Designing a minibinder against a Kocuria dehydrogenase

The target is a dehydrogenase from Kocuria, or possibly one domain of it: MAFLRDYRAARRDEAELGLGVWRRAHDRFRRGLDRFHQILESLPDTSLAQSVVPTANALADLLPEVRAVCAAAQRTAPSRSYDIPASPGGYLNDVHRELSRAGNAMAQAAEALTMARFMRADDESAAHRLDAVVRRAEAVREHVERAGELLQRG

The starting minibinder: MSEDEIVEMKIRELERLLAELQEKARTRKYEPETLKKILENLIILDYLIQRAKRGEAVDESIEKAFEKAEEIARLAA

Predicted structure:
């Protein structure tokens, strides 16, 4: 079951995203999101886990947006390499930079969640643990939105 | 029955279980600590169902969701 579904997903990804920089930007974001989910699902503290769920769902909602940006960029400037295609005023470089920043922020959100797992739970500590995760998740959303805006203006 | 139809059927069953367990949490008497665990795990169950509906790690998310529903049912027994 998992093999067939993964195989079909990879074929769809190749068709929509290509095999170059836009596919890699999408896949980097997806792997960061998968890591965040993995950490959440492994948390022994259900109180912490449930409190993170709204943030996890908000991050998951960004994946289709990242996919749409990468797919549109692939249609506009197909890529088969690590190089960002040339564009007027370098706008595709700016799009890719925001996608990279979104991926970095996702990794930082996962790290914040990992650190929250090891902190002692009390009422004040629990609230502070969540704050870092929420702040990093907001950064992810902001970078994804900016990438989409830059692509539309180009 | 296609794989996609099987997945849809399992997700509908999980949504039915979620609704039933949520109603039990609302209407039955539980010790406060038990009710807290039920409510927390219901949020996690819903999260797993939403993950499956989004199409990533579908088989794993469905499996974990059924395991979570079973855990909640034991707590709510």
């Amino acid at each position: 079951m998992a093999f067939l579904r993964d195989y079909r997903a990879a074929r769809r990804d190749e068709a929509e995203l290509g095999l170059g920089v836009w596919r890699r930007a999408h896949d980097r974001f997806r792997r960061g999101l998968d890591r965040f989910h993995q950490i959440l699902e492994s948390l022994p503290d259900t109180s912490l886990a449930q409190s993170v769920v709204p943030t996890a769902n908000a991050l998951a909602d960004l994946l289709p947006e990242v996919r749409a940006v990468c797919a549109a960029a692939q249609r506009t400037a197909p890529s088969r390499s690590y190089d960002i295609p040339a564009s007027p005023g370098g706008y595709l470089n700016d799009v890719h930079r925001e996608l990279s920043r979104a991926g970095n922020a996702m990794a930082q959100a996962a790290e914040a969640l990992t650190m929250a797992r090891f902190m002692r739970a009390d009422d004040e500590s629990a609230a502070h643990r969540l704050d870092a995760v929420v702040r990093r998740a907001e950064a992810v959303r902001e970078h994804v939105e900016r990438a989409g805006e830059l692509l539309q203006r180009g | 029955m296609s794989e996609d139809e099987i997945v849809e059927m399992k997700i509908r069953e999980l949504e039915r279980l979620l609704a039933e367990l949520q109603e039990k949490a609302r209407t039955r008497k539980y010790e406060p600590e038990t009710l807290k665990k039920i409510l927390e795990n219901l949020i996690i169950l819903d999260y797993l169902i939403q993950r499956a509906k989004r199409g990533e790690a579908v088989d794993e998310s469905i499996e974990k969701a059924f395991e979570k529903a079973e855990e909640i049912a034991r707590l709510a027994a």

Structures and outcomes alike are computed predictions, with no experimental confirmation.

Problem 1. The starting design is the first reference. Its Tyr47, on helix 2, hydrogen-bonds to target His37 and Glu41 and lies against target Leu40 and Val53. What does glutamine in place of Tyr47 do?

Solution. The variant is expected to be a much weaker binder, and it has no reliable placement on the target. Glutamine can form hydrogen bonds but probably cannot cover the surface that the aromatic ring does.

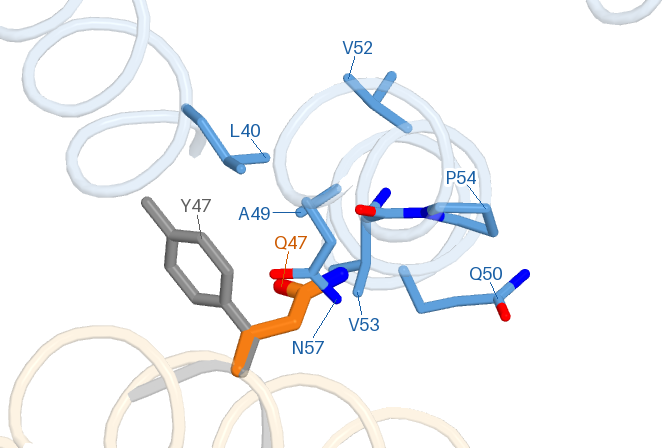
Glutamine (orange) in place of Tyr47 (gray), overlaid on the reference pose, with target residues including Leu40, Gln50 and Val53 in blue. In every panel, a dashed line is a polar contact in that particular model; the description keeps to bonds found in a majority of the models.

Problem 2. Binder Asn41, on helix 2, only grazes target Thr46. What follows from phenylalanine in place of Asn41?

Solution. A much weaker binder is expected, with no trustworthy pose. So slight an original contact does not explain the loss.

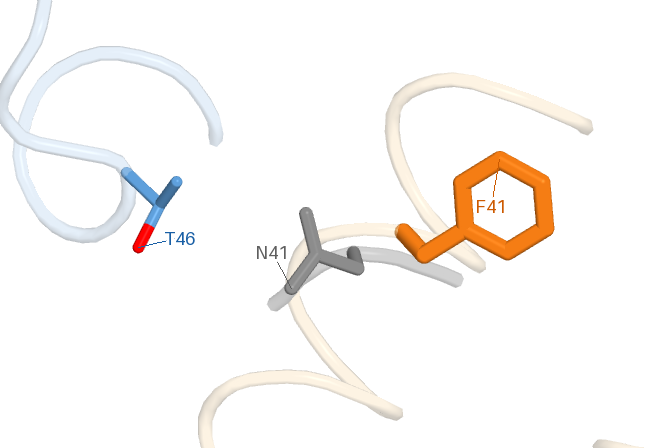
Phenylalanine in place of Asn41, overlaid on the reference pose beside target Thr46.

Problem 3. This round puts isoleucine in place of Glu3, which touches target Met1, and leucine in place of Glu40, which hydrogen-bonds to target Thr46 and meets target Ser47 and Gln50. How does the pair fare?

Solution. The design is expected to be a far weaker binder, and its position is uncertain. Leucine may suit that polar patch poorly, but either replacement could be responsible.

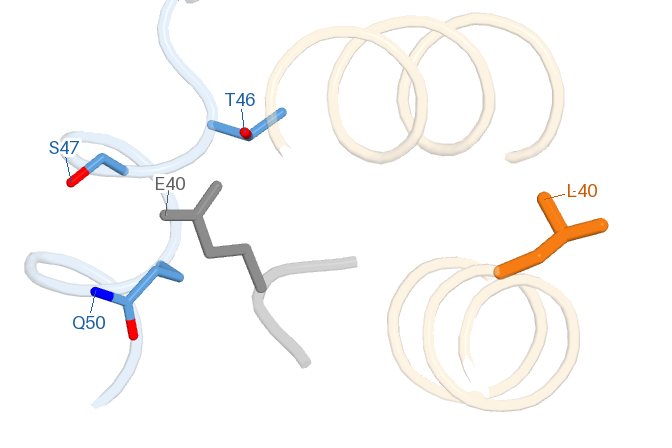
Leucine in place of Glu40, overlaid on the reference pose near target Thr46, Ser47 and Gln50.

Problem 4. Binder Ile43, on helix 2, rests against target Gln50 and Val53. What about threonine in place of Ile43?

Solution. This variant is expected to be a stronger binder and becomes the reference. Thr43 touches the same residues. It keeps isoleucine's branched shape while being smaller and more polar, which may suit a site shared by an amide and a nonpolar side chain.

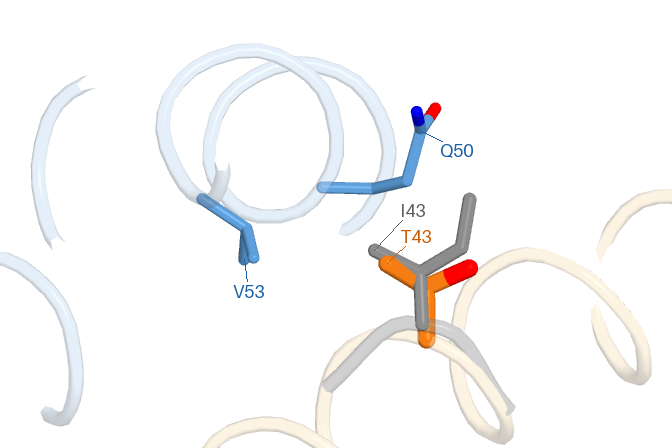
Threonine in place of Ile43, with target Gln50 and Val53.

Problem 5. Helix 1 receives glutamate in place of Ile6, which has no lasting target contact, and leucine in place of Val7, which brushes target Arg5. What is the effect?

Solution. The result is expected to be a weaker binder. Leu7 sits more fully against target Arg5, while Glu6 gains no steady partner, so the contacts leave the decline unexplained.

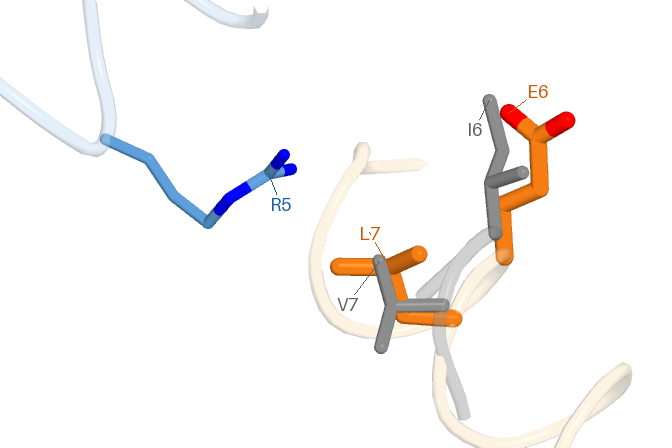
Glutamate in place of Ile6 and leucine in place of Val7, with target Arg5.

Problem 6. The binder's loop residue Glu56 touches target Leu63 and lies near the like charge of target Asp34. What happens with lysine in place of Glu56, plus aspartate in place of Asn41 beside target Thr46?

Solution. Together they are expected to give a much weaker binder. Asp41 still grazes target Thr46, and Lys56 only skims target Arg30 and Asp34. Binder Glu40 and Ile44 both leave target Thr46, with the glutamate's hydrogen bond moving to target Ser47. That disturbance may outweigh any relief of charge repulsion.

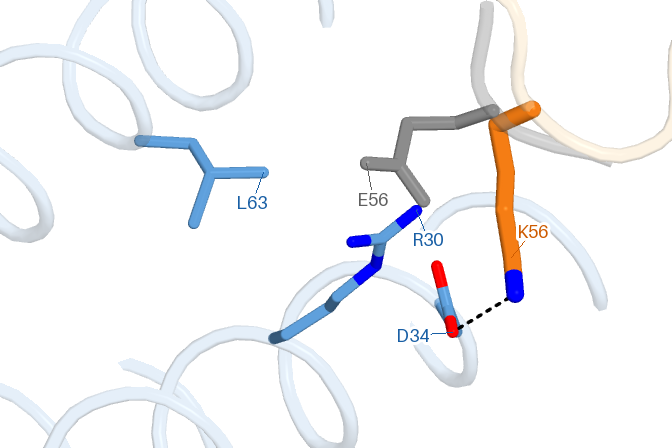
Lysine in place of Glu56, with target Arg30, Asp34 and Leu63.

Problem 7. In the reference, Glu40 hydrogen-bonds to target Thr46 and lies along target Ser47 and Gln50. How does histidine in place of Glu40 compare?

Solution. It is expected to make a far weaker binder, and no dependable pose emerges. The rigid ring probably cannot reproduce the hydrogen bonding of a flexible carboxylate side chain.

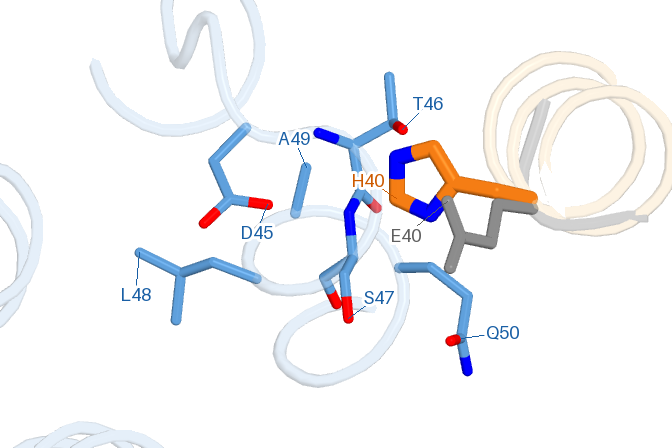
Histidine in place of Glu40, overlaid on the reference pose near target Thr46, Ser47 and Gln50.

Problem 8. At the same patch of target Thr46, Ser47 and Gln50, what does lysine in place of Glu40 do?

Solution. Again a much weaker binder is expected, without a settled placement. Lysine reverses the charge and cannot accept a hydrogen bond. All the replacements here are consistent with a preference for the carboxylate.

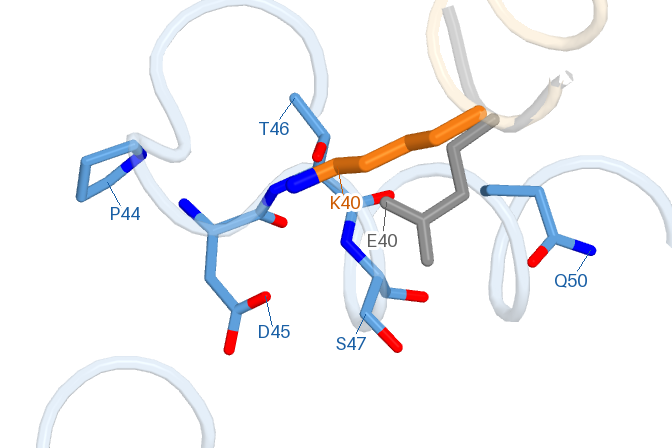
Lysine in place of Glu40, overlaid on the reference pose near target Asp45, Thr46, Ser47 and Gln50.

Problem 9. Binder Lys68, on helix 3, makes only glancing contact with target Thr46. What comes of phenylalanine in place of Lys68?

Solution. The variant is expected to be a much weaker binder and cannot be placed with confidence. The contacts offer no clear cause, although the result echoes round 2, where phenylalanine also enters near target Thr46.

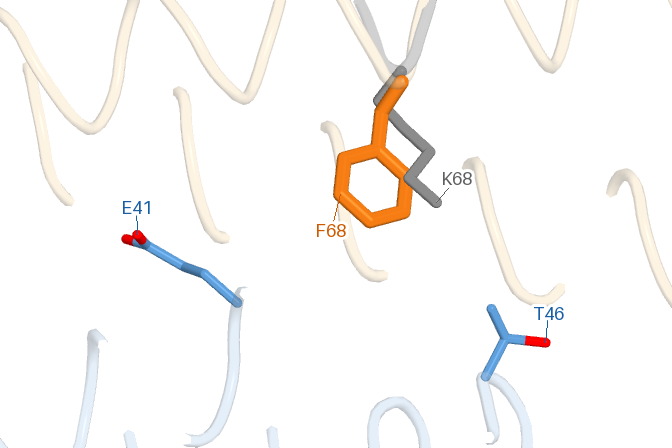
Phenylalanine in place of Lys68, with target Glu41 and Thr46.

Problem 10. In the reference, Glu3 touches target Ala2 and Leu48 leans on target Glu41. What about glutamine in place of both Glu3 and Leu48?

Solution. This design is expected to be a weaker binder. Gln3 meets target Met1 and Gln48 stays against target Glu41, but binder Tyr47 loses its hydrogen bond to that glutamate, and both it and binder Lys64 lose their packing there. This loosening may be the cost, though neither replacement is tested alone.

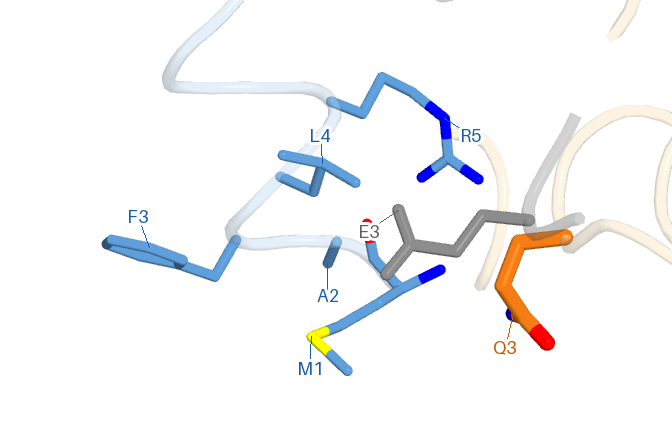
Glutamine in place of Glu3, with target Met1 through Arg5.

Problem 11. Binder Arg51 forms salt bridges with target Asp34 and Glu41 and lies against target His37. What follows from proline in place of Arg51, with arginine in place of Glu56 near target Asp34 and Leu63?

Solution. A far weaker binder is expected. Neither new residue holds a target contact, and the binder shifts. Its Lys53 picks up target His37 and Asp61, but its Glu40 and Tyr47 lose their hydrogen bonds to target Thr46 and Glu41, respectively. Proline removes the salt bridges and may distort helix 2, though its share of the loss is unknown.

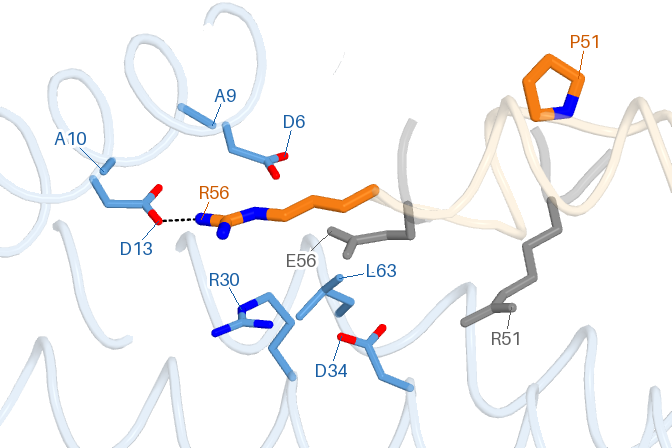
Proline in place of Arg51 and arginine in place of Glu56, with target residues including Asp13, Arg30, Asp34 and Leu63.

Problem 12. Binder Tyr47 spans target His37, Leu40, Glu41 and Val53. How does histidine in place of Tyr47 fare?

Solution. It is expected to give a much weaker binder, with no reliable pose. Like glutamine, histidine is smaller and more polar than tyrosine, which suggests that the site wants a broad ring with a far-reaching hydroxyl.

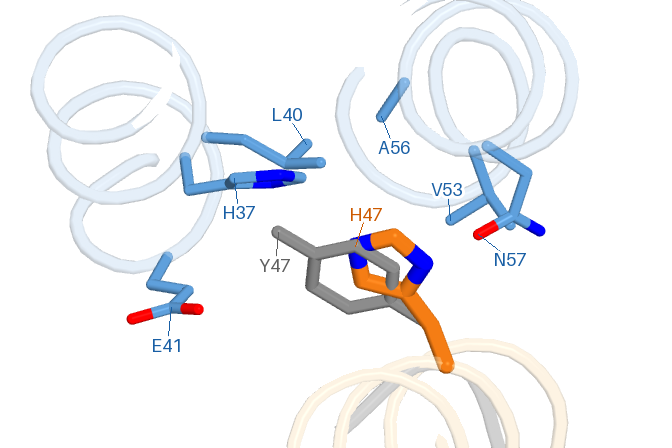
Histidine in place of Tyr47, overlaid on the reference pose near target His37, Leu40, Glu41 and Val53.

Problem 13. This round has phenylalanine in place of Glu3, which touches target Ala2, and leucine in place of Thr43, which touches target Gln50 and Val53. What is the outcome?

Solution. The variant is expected to be a far weaker binder. Phe3 lies against target Met1 and Arg5, while Leu43 keeps target Gln50 but loses target Val53. Leucine branches farther from the backbone than threonine or isoleucine and may fit less well. Removing an acid near target Arg5 could also contribute.

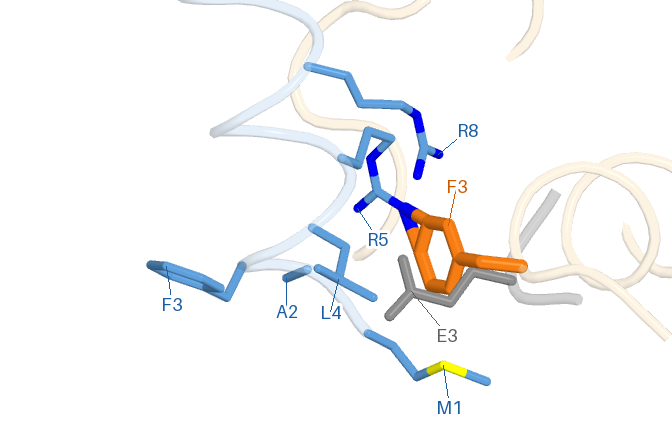
Phenylalanine in place of Glu3, with target residues including Met1, Ala2 and Arg5.

Problem 14. Binder Val58, near the start of helix 3, has no lasting contact with the target. What does proline in place of Val58 do?

Solution. A stronger binder is expected, so the reference now carries Thr43 and Pro58. The proline rests against target Arg5, which also gains a backbone hydrogen bond with binder Glu3 but loses a salt bridge with binder Asp59. Binder Arg51 gives up its bridge to target Asp34 and settles against target Glu41. Proline often suits a helix's first turn, and may stiffen this one while adding a contact.

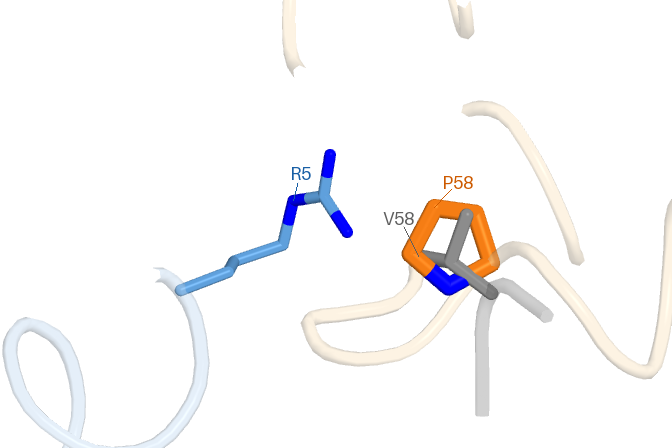
Proline in place of Val58, with target Arg5.

Problem 15. Binder Leu48, on helix 2, lies against target Glu41. What happens with isoleucine in place of Leu48?

Solution. The design is expected to be a weaker binder. Ile48 still touches target Glu41, and binder Ser61 gains a hydrogen bond to it, but binder Tyr47 loses its hold there. Binder Glu3 also loses its backbone hydrogen bond with target Arg5. As round 10 also suggests, leucine's shape may help keep the tyrosine paired with target Glu41.

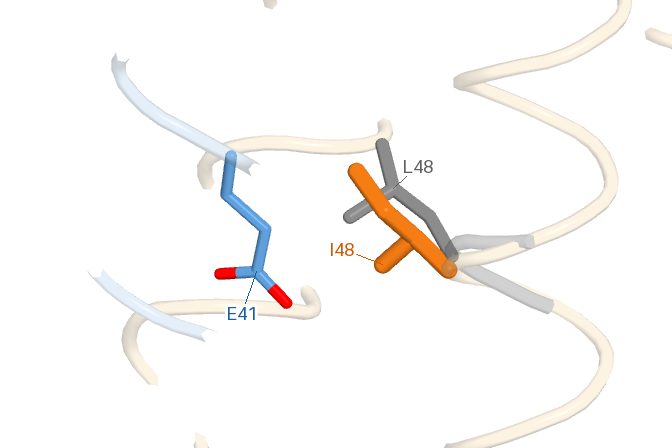
Isoleucine in place of Leu48, with target Glu41.

Problem 16. Binder Arg51 now lies against target His37 and Glu41, forming a salt bridge with the latter. What about aspartate in place of Arg51?

Solution. This is expected to be a much weaker binder, and its placement is unresolved. A short acid probably turns attraction to target Glu41 into repulsion, with target Asp34 also nearby.

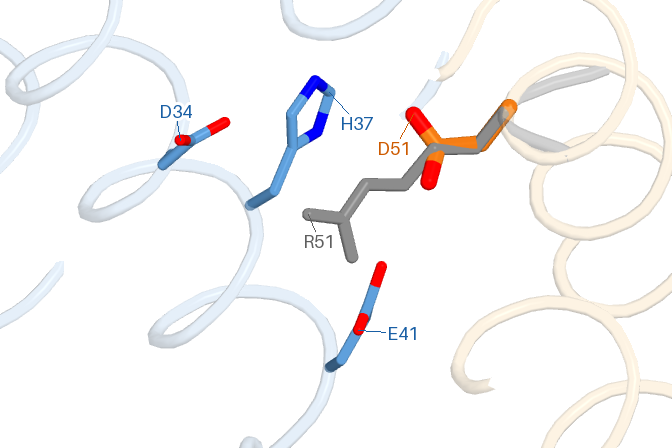
Aspartate in place of Arg51, overlaid on the reference pose near target Asp34, His37 and Glu41.

Problem 17. Helix 3 receives glutamate in place of Asp59, which only brushes target Ala2 and Arg5, and alanine in place of Ser61, which has no steady target contact. How does the pair compare?

Solution. The variant is expected to be a stronger binder and becomes the reference. Glu59 forms a salt bridge with target Arg5, plausibly through its longer reach. Ala61 has no steady partner but may favor the helix, so the credit cannot be divided.

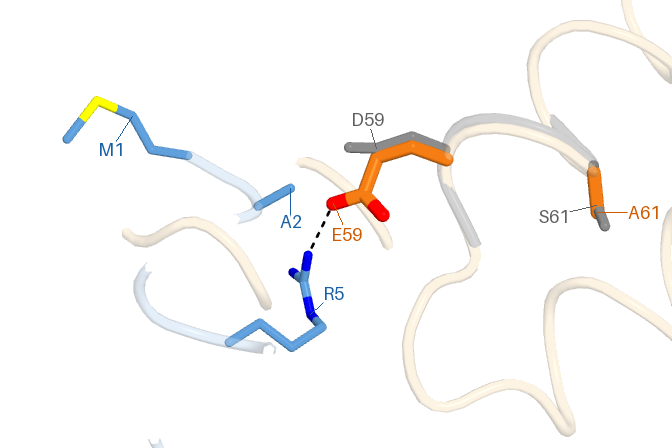
Glutamate in place of Asp59 and alanine in place of Ser61, with target Met1, Ala2 and Arg5.

The best design overall carries Thr43, Pro58, Glu59 and Ala61. Its interface is confidently predicted, and it is expected to be a much stronger binder than the start: MSEDEIVEMKIRELERLLAELQEKARTRKYEPETLKKILENLTILDYLIQRAKRGEAPEEAIEKAFEKAEEIARLAA

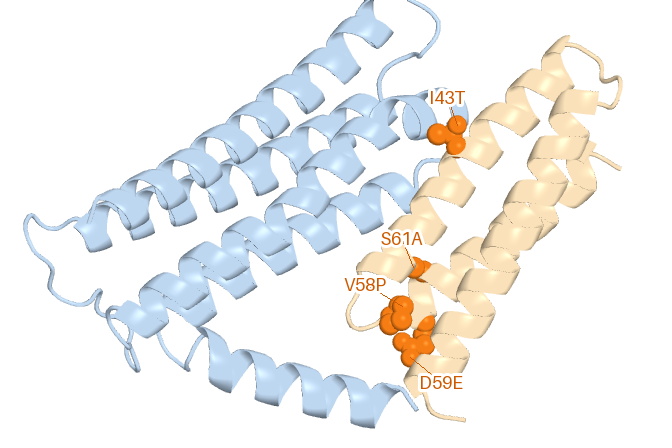
The final complex, with the target pale blue, the binder pale orange and the side chains that differ from the start as orange spheres.

The predictions favor an interface carried by the binder's helix 2. Its key side chains are an acid, Glu40, facing target Thr46; a hydroxyl-bearing ring, Tyr47, across target His37, Leu40, Glu41 and Val53; and a long base, Arg51, paired with target Glu41. Binder Leu48 and Lys64 also flank that glutamate, while the small, branched Thr43 suits target Gln50 and Val53. A second patch surrounds target Arg5 with the binder's Pro58 and its acidic Glu3, Asp4 and Glu59.

The predictions disfavor the replacements tried at binder Glu40, Tyr47, Leu48 and Arg51, as well as phenylalanine at binder positions 41 and 68. Designs that lose Glu3 or put a positive charge at binder position 56 are also expected to be weaker binders, though those changes appear only alongside others.